Scientist: The target is a DUF2087 domain-containing protein from Spirochaetota, possibly just one domain of it: MTFMENVENLKTIVNSDGIIIRWPKKKEEKRAVLEYLITKFEKGCKYSELEVNLIIKKWHSFGDHSLLRRELYDAFLMDRSPDCSEYWVHETE

The starting binder is a nanobody: QVQLQESGGGLVQAGGSLRLSCAASGNTSSLGFMGWYRQAPGKEREFVAAITKRGLTVYADSVKGRFTISRDNAKNTVYLQMNSLKPEDTAVYYCASSAQKYWGQGTQVTVSS

In silico complex, binder last:
Amino acid sequence: MTFMENVENLKTIVNSDGIIIRWPKKKEEKRAVLEYLITKFEKGCKYSELEVNLIIKKWHSFGDHSLLRRELYDAFLMDRSPDCSEYWVHETE
Amino acid sequence: QVQLQESGGGLVQAGGSLRLSCAASGNTSSLGFMGWYRQAPGKEREFVAAITKRGLTVYADSVKGRFTISRDNAKNTVYLQMNSLKPEDTAVYYCASSAQKYWGQGTQVTVSS
């Protein structure tokens, strides 16, 4: 099942404008949201934490970009430097 | 090594418009996320707008609907169209690149009432 199919199955979580409107409780729904969110970042680019937060703020409405940033990292979708000065899309998968 | 040069600032009456440009030169192949920040006297530098290489845009709430960021990848140039300007928009506007590694020297925008 692709991330686009997962997004369509989560219409109560991602609205018609593509905005994530809540953080779901179920593990599989959390993964689907994160798989959708990572598509907003360009592979091969480096981002500061501020830049990551700016993109996350555009695509969700519940005011918790720090949660979503941590979840992207913990899910191995986004990597970061040890001092957190740079972030990038995880490129092995 | 990348150099960023802003232009297009000036004095404008409230309600007016300005278009800022940020030209990038040097090793520009890695420039993805580019944006504008501003700093008014006595205030901290604040985010205004940014654009990715694919054209995804992000705006500060204070400028949504009034400012439009765009880019021309062939020219390595990013533009900020500022409409419906207010005295509160008065600031030095800085262009910045990915991870805020490179900054321009700034261009003054002054909006008179």

Numbering runs sequentially along each chain, not by an antibody scheme. Where do the two meet?

Colleague: The target offers helical residues T39, K40, L50, E51, L54, I55, K58 and W59, and loop residues F41, E42 and C45 to S48. The nanobody meets them with F33 in CDR1, much of CDR2, A99 and Q100 in CDR3, and framework residues Y37 and F47. All the structures and binding changes here are computed predictions, not observations.

Scientist: Take the binder changes R54→Y/S97→Y/A99→S. In CDR2, R54 forms a salt bridge with target E42 and hydrogen-bonds to the backbone of target T39. In CDR3, S97 grazes target E51, while A99 rests on target S48 and bonds to E51 through its backbone. Would you expect this design to destabilise the complex?

Colleague: Yes, the complex is likely destabilised, and no reliable binding arrangement emerges. Tyrosine cannot replace the salt bridge, but any of the changes could be responsible. The starting design remains the incumbent, our best so far.

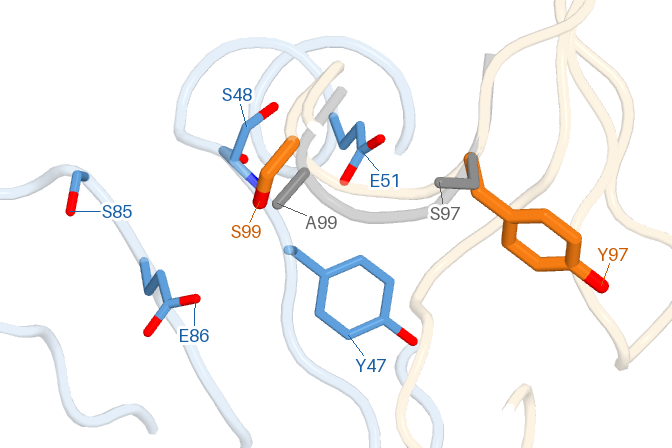
A99→S and S97→Y near target Y47, S48 and E51, with old side chains gray, new ones orange and target residues blue. In every panel, a dashed line is a polar contact in that particular model; the text counts only contacts that most of the models share.

Scientist: Binder F33 lies against target Y47, E51 and I55. In CDR2, T52 hydrogen-bonds to target E42, and L56 leans on target K58 and W59. Rate F33→A/T52→L/L56→P: helps, hurts or neutral?

Colleague: It is predicted to hurt, and the binder's placement becomes uncertain. Alanine removes a broad ring and proline constrains the loop, though their effects can't be separated from the leucine's.

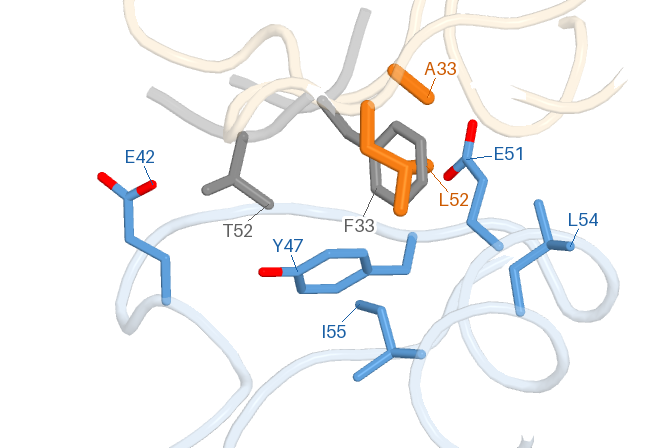
F33→A and T52→L beside target E42, Y47, E51 and I55.

Scientist: Should T52→R alone, replacing the threonine that bonds to target E42, be considered a downgrade from the incumbent?

Colleague: Yes, a predicted downgrade, with no dependable pose. Arginine beside glutamate sounds attractive, but a long, charged side chain may not fit here, especially with binder R54 already paired to E42.

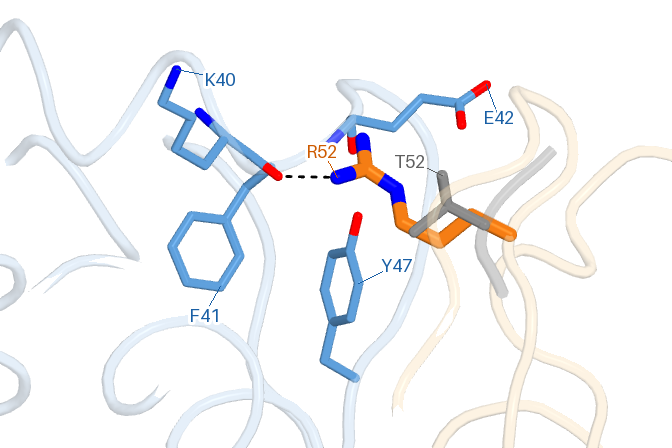
T52→R near target K40, F41, E42 and Y47.

Scientist: Is A99→G bad news for binding? It removes the methyl group resting on target S48.

Colleague: No, it's neutral news in the prediction, so the incumbent stays. Glycine keeps the backbone bond to target E51 and loses the S48 packing. Elsewhere, binder L56 shifts from target K58 and W59 to K40, and binder Y37 leaves target L50. The methyl seems dispensable.

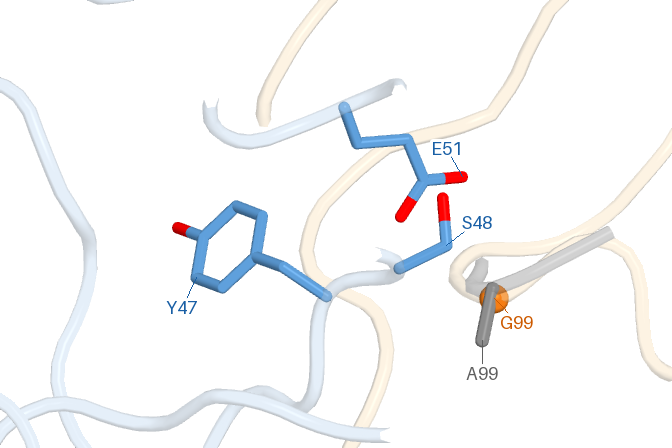
A99→G beside target Y47, S48 and E51.

Scientist: Does T52→L by itself help or hurt? Again the hydrogen bond to target E42 is at stake.

Colleague: It helps predicted binding, and this design becomes the incumbent. Leucine packs against target E42 and I55. Nonpolar contact probably outweighs the lost bond, and leucine may fit where arginine's length and charge do not. That points to F33→A or L56→P as the trouble in the earlier combination.

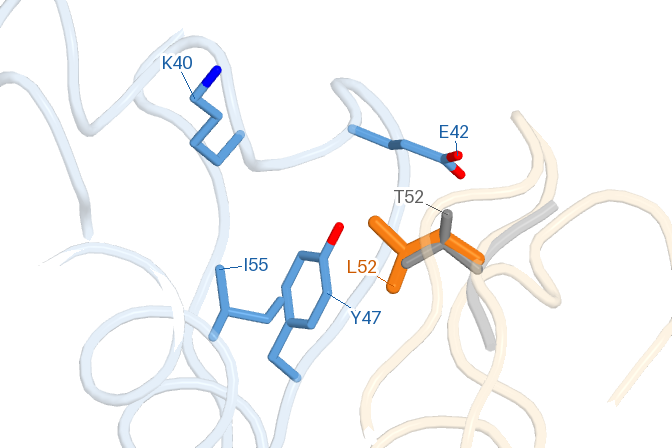
T52→L among target K40, E42, Y47 and I55.

Scientist: With L52 in place, consider S30→R/L56→I/Q100→M. S30 in CDR1 brushes target G44 and C45, L56 contacts target K58 and W59, and Q100 hydrogen-bonds to target S48 and, through its backbone, E51. Would you expect a less stable complex?

Colleague: Yes, it is likely less stable. R30 packs on target G44 and bonds to its backbone, but I56 touches only K58, and M100 trades the hydrogen bonds for contact with target L50. The losses may outweigh the gains, though no change is isolated.

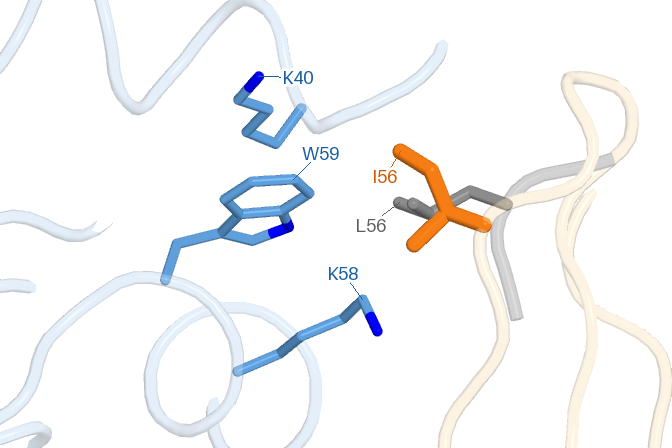
L56→I beside target K40, K58 and W59.

Scientist: How would you rate R54→W, replacing the arginine that pairs with target E42 and bonds to T39's backbone?

Colleague: It hurts badly in the prediction, and no convincing pose remains. Tryptophan is large but uncharged, so bulk apparently cannot substitute for the salt bridge and arginine's hydrogen bonding.

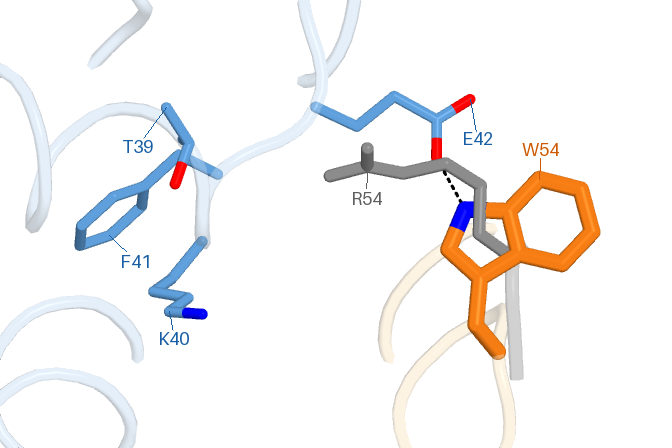
R54→W near target T39, K40, F41 and E42.

Scientist: Its neighbour in CDR2, K53, bonds to target E42 through its backbone. Is K53→R a downgrade?

Colleague: No, it is predicted to be essentially a lateral move, and the incumbent stands. Arginine keeps both the charge and the bond, which presumably cares little which of these side chains is attached.

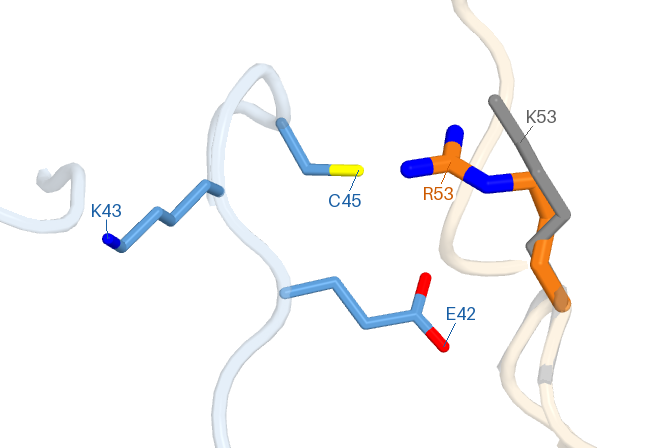
K53→R near target E42, K43 and C45.

Scientist: What about R54→G, which removes the side chain reaching target E42 and T39? Is that bad news?

Colleague: Yes, predicted binding suffers greatly, and the pose is unresolved. Glycine may also loosen the loop, but since a bulky replacement and a tiny one both fare poorly, the missing arginine chemistry is the likeliest cause.

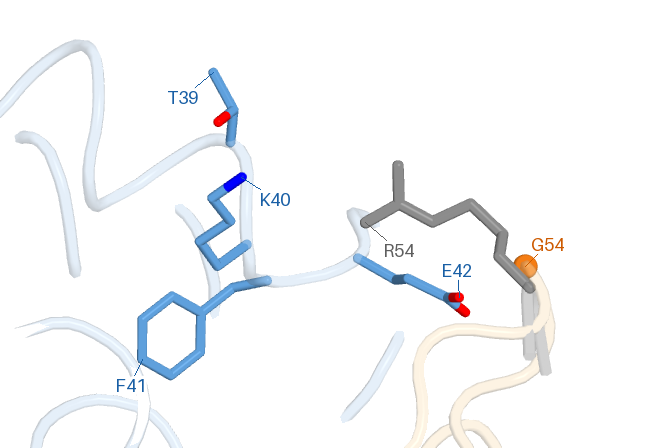
R54→G beside target T39, K40, F41 and E42.

Scientist: Does F33→W/L52→Y/T57→V help or hurt? F33 covers target Y47, E51 and I55, L52 touches target E42 and I55, and T57 in CDR2 makes a backbone bond to target K58.

Colleague: It is expected to hurt severely, with no trustworthy placement. Enlarging two side chains that both meet target I55 could crowd the interface, but the individual effects are unknown.

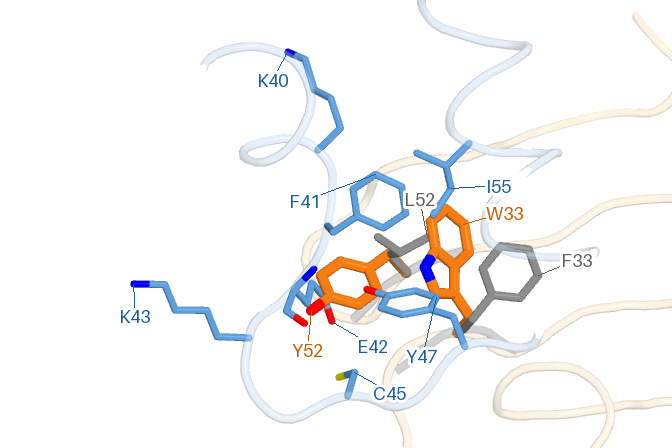
L52→Y and F33→W, laid onto the earlier design's pose, near target E42, Y47 and I55.

Scientist: Would S30→L/L52→I/T57→I destabilise the complex? S30 skims target G44 and C45, L52 packs on target E42 and I55, and T57's backbone bonds to target K58.

Colleague: Yes, it is likely destabilised a great deal, and the binder has no clear position. Isoleucine branches closer to the backbone than leucine and might fit poorly at 52, but the other changes could equally be responsible.

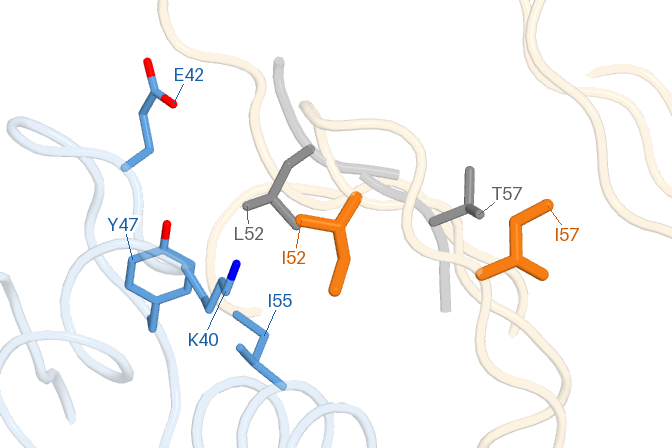
L52→I and T57→I with target K40, E42, Y47 and I55.

Scientist: Rate F33→L, which puts a smaller hydrophobic group where the ring meets target Y47, E51 and I55.

Colleague: It hurts, by the prediction, and leaves the pose in doubt. Being hydrophobic seems insufficient, since leucine lacks the broad, flat face that can span those residues.

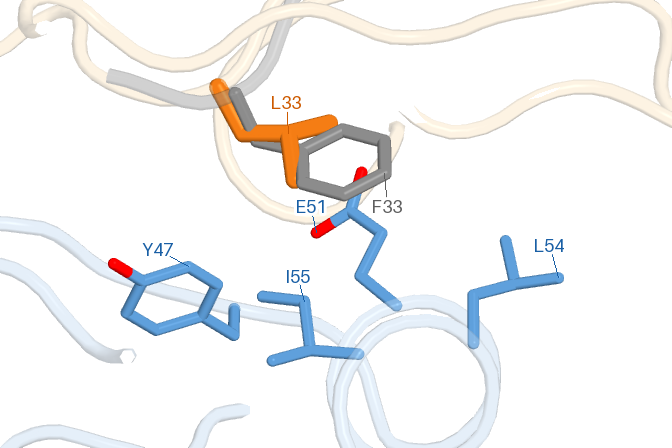
F33→L beside target Y47, E51, L54 and I55.

Scientist: G32 in CDR1 only just reaches target E42 and C45. Should G32→R count as a downgrade?

Colleague: Yes, a large predicted downgrade, without a credible pose. So little original contact doesn't explain it. There may be no room for a side chain, or the loop may need a backbone shape that favors glycine.

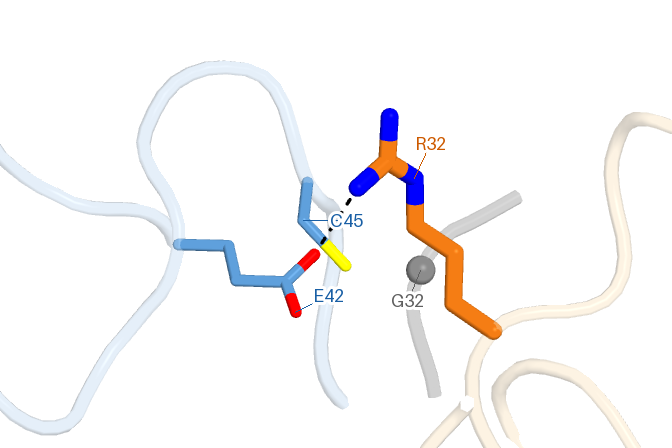
G32→R near target E42 and C45.

Scientist: Is F33→P bad news, given that the phenylalanine lies on target Y47, E51 and I55?

Colleague: Yes, binding is predicted to suffer heavily, and no firm pose appears. Proline's small ring probably cannot cover the same surface, and it removes a backbone hydrogen-bond donor, which may disturb the binder's own structure.

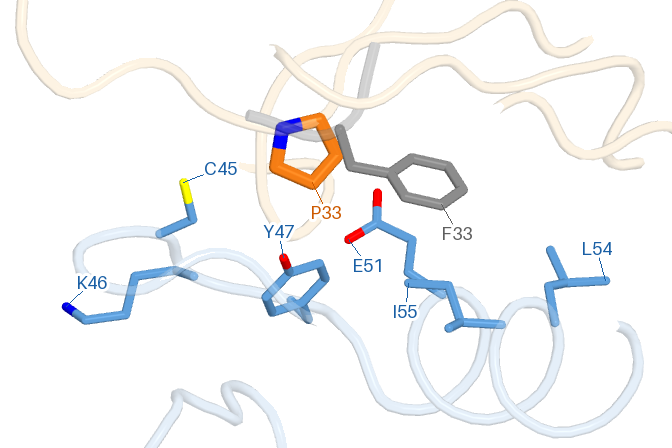
F33→P with target Y47, E51, L54 and I55.

Scientist: F33→Y keeps the ring that contacts target Y47, E51 and I55, and adds a hydroxyl. Does it help or hurt?

Colleague: It hurts predicted binding sharply, and the placement is again unreliable. The hydroxyl may clash or be buried without a partner. Taken with leucine and proline, this suggests a snug site suited to phenylalanine's shape and nonpolar edge.

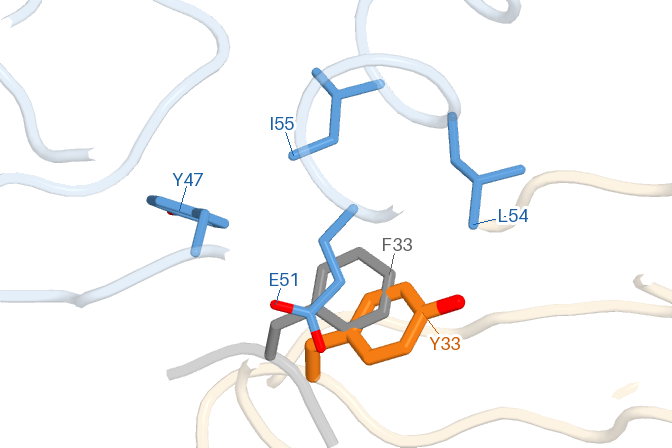
F33→Y against target Y47, E51, L54 and I55.

Scientist: Would you expect S30→T/K53→V/R54→Y to destabilise the complex? S30 lightly touches target G44 and C45, K53's backbone bonds to target E42, and R54 engages both E42 and T39.

Colleague: Yes, it is likely much less stable, with no settled pose. Losing R54 could be enough, judging by its single replacements, so we learn little about T30 or V53.

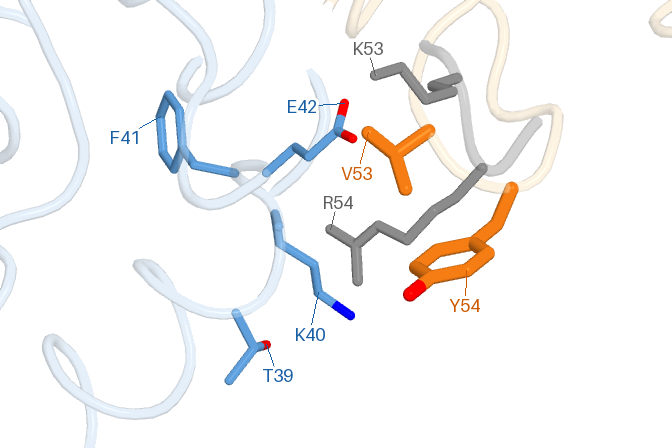
R54→Y and K53→V near target T39, K40, F41 and E42.

Scientist: Rate R54→P/L56→R/V58→T, all in CDR2. R54 holds the salt bridge to target E42, L56 rests on target K58 and W59, and V58 meets target L54.

Colleague: It is predicted to hurt greatly, and the pose cannot be trusted. The salt bridge is no longer possible, a positive charge is introduced near target K58, and a nonpolar contact turns more polar. Any of these could contribute.

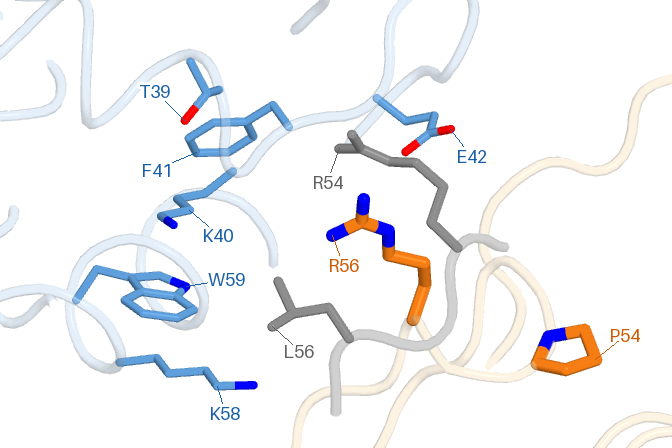
L56→R and R54→P with target T39, E42, K58 and W59.

Scientist: Is L56→M a downgrade? The leucine sits against target K58 and W59.

Colleague: No, it is a large predicted upgrade and the new incumbent, carrying L52 and M56. Methionine keeps those contacts and also reaches target I55. Its longer, flexible chain probably settles along the helix better than branched leucine does. That fits isoleucine's loss of W59 contact, although that came alongside other changes.

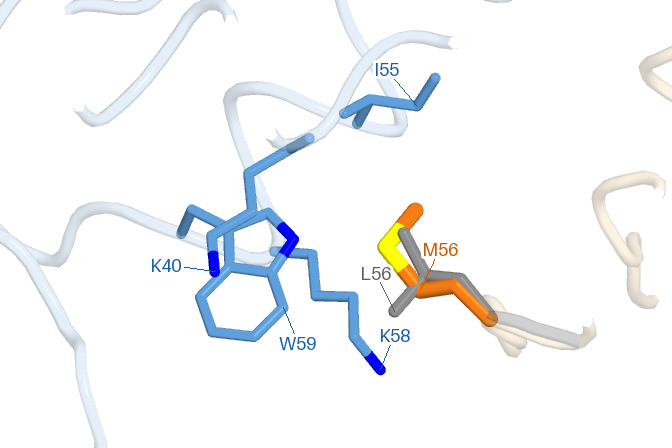
L56→M among target K40, I55, K58 and W59.

Scientist: On that incumbent, is K53→R/V58→I/A99→G bad news? K53's backbone bonds to target E42, and V58 touches target L54. A99 now packs on target Y47 and S48, with a backbone bond to E51.

Colleague: No, good news: predicted binding rises, and all three changes are kept. R53 and G99 preserve the backbone bonds, G99 gives up alanine's packing, and I58 contacts target I55 as well as L54. Isoleucine is a plausible source of the gain, since the other changes were neutral alone in earlier designs, but it is never tried by itself.

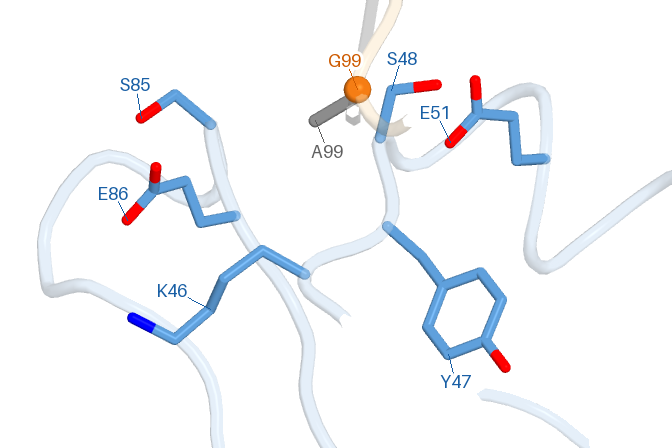
A99→G near target K46, Y47, S48 and E51.

Scientist: So which design is best overall?

Colleague: That one, with T52→L/K53→R/L56→M/V58→I/A99→G. It is predicted to bind far better than the start, with a confidently modelled interface. Its sequence is: QVQLQESGGGLVQAGGSLRLSCAASGNTSSLGFMGWYRQAPGKEREFVAAILRRGMTIYADSVKGRFTISRDNAKNTVYLQMNSLKPEDTAVYYCASSGQKYWGQGTQVTVSS

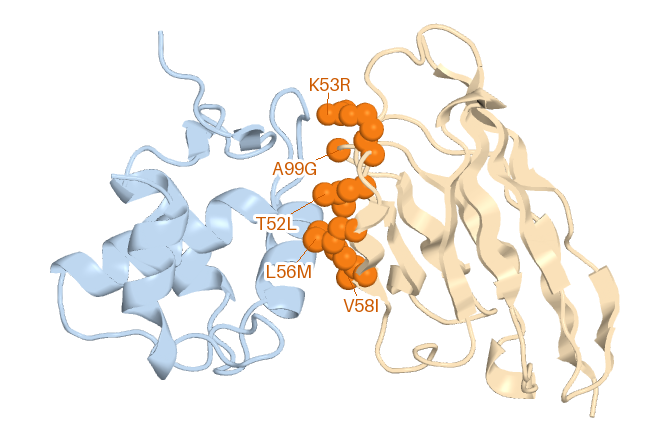
The whole final complex, with the target pale blue, the binder pale orange and side chains that differ from the start as orange spheres.

Scientist: What does this target want from a binder?

Colleague: The predictions favor arginine at binder position 54, paired with target E42, and phenylalanine at 33, covering target Y47, E51 and I55. Around these they favor well-fitted nonpolar side chains: leucine at 52 against target E42, methionine at 56 along target I55, K58 and W59, and probably isoleucine at 58 on target L54 and I55.

Binder positions 53, 57 and 99 contribute backbone bonds, with lysine or arginine tolerated at 53 and alanine or glycine at 99. Binder Q100 keeps its bonds to target S48 and E51, and framework Y37 and F47 cover target L50 and L54, though none is tested alone.

The predictions argue against replacing binder R54 or F33, even with tyrosine for the latter, and against arginine at 32 or 52. Being near target E42 is evidently not enough to make a positive charge useful.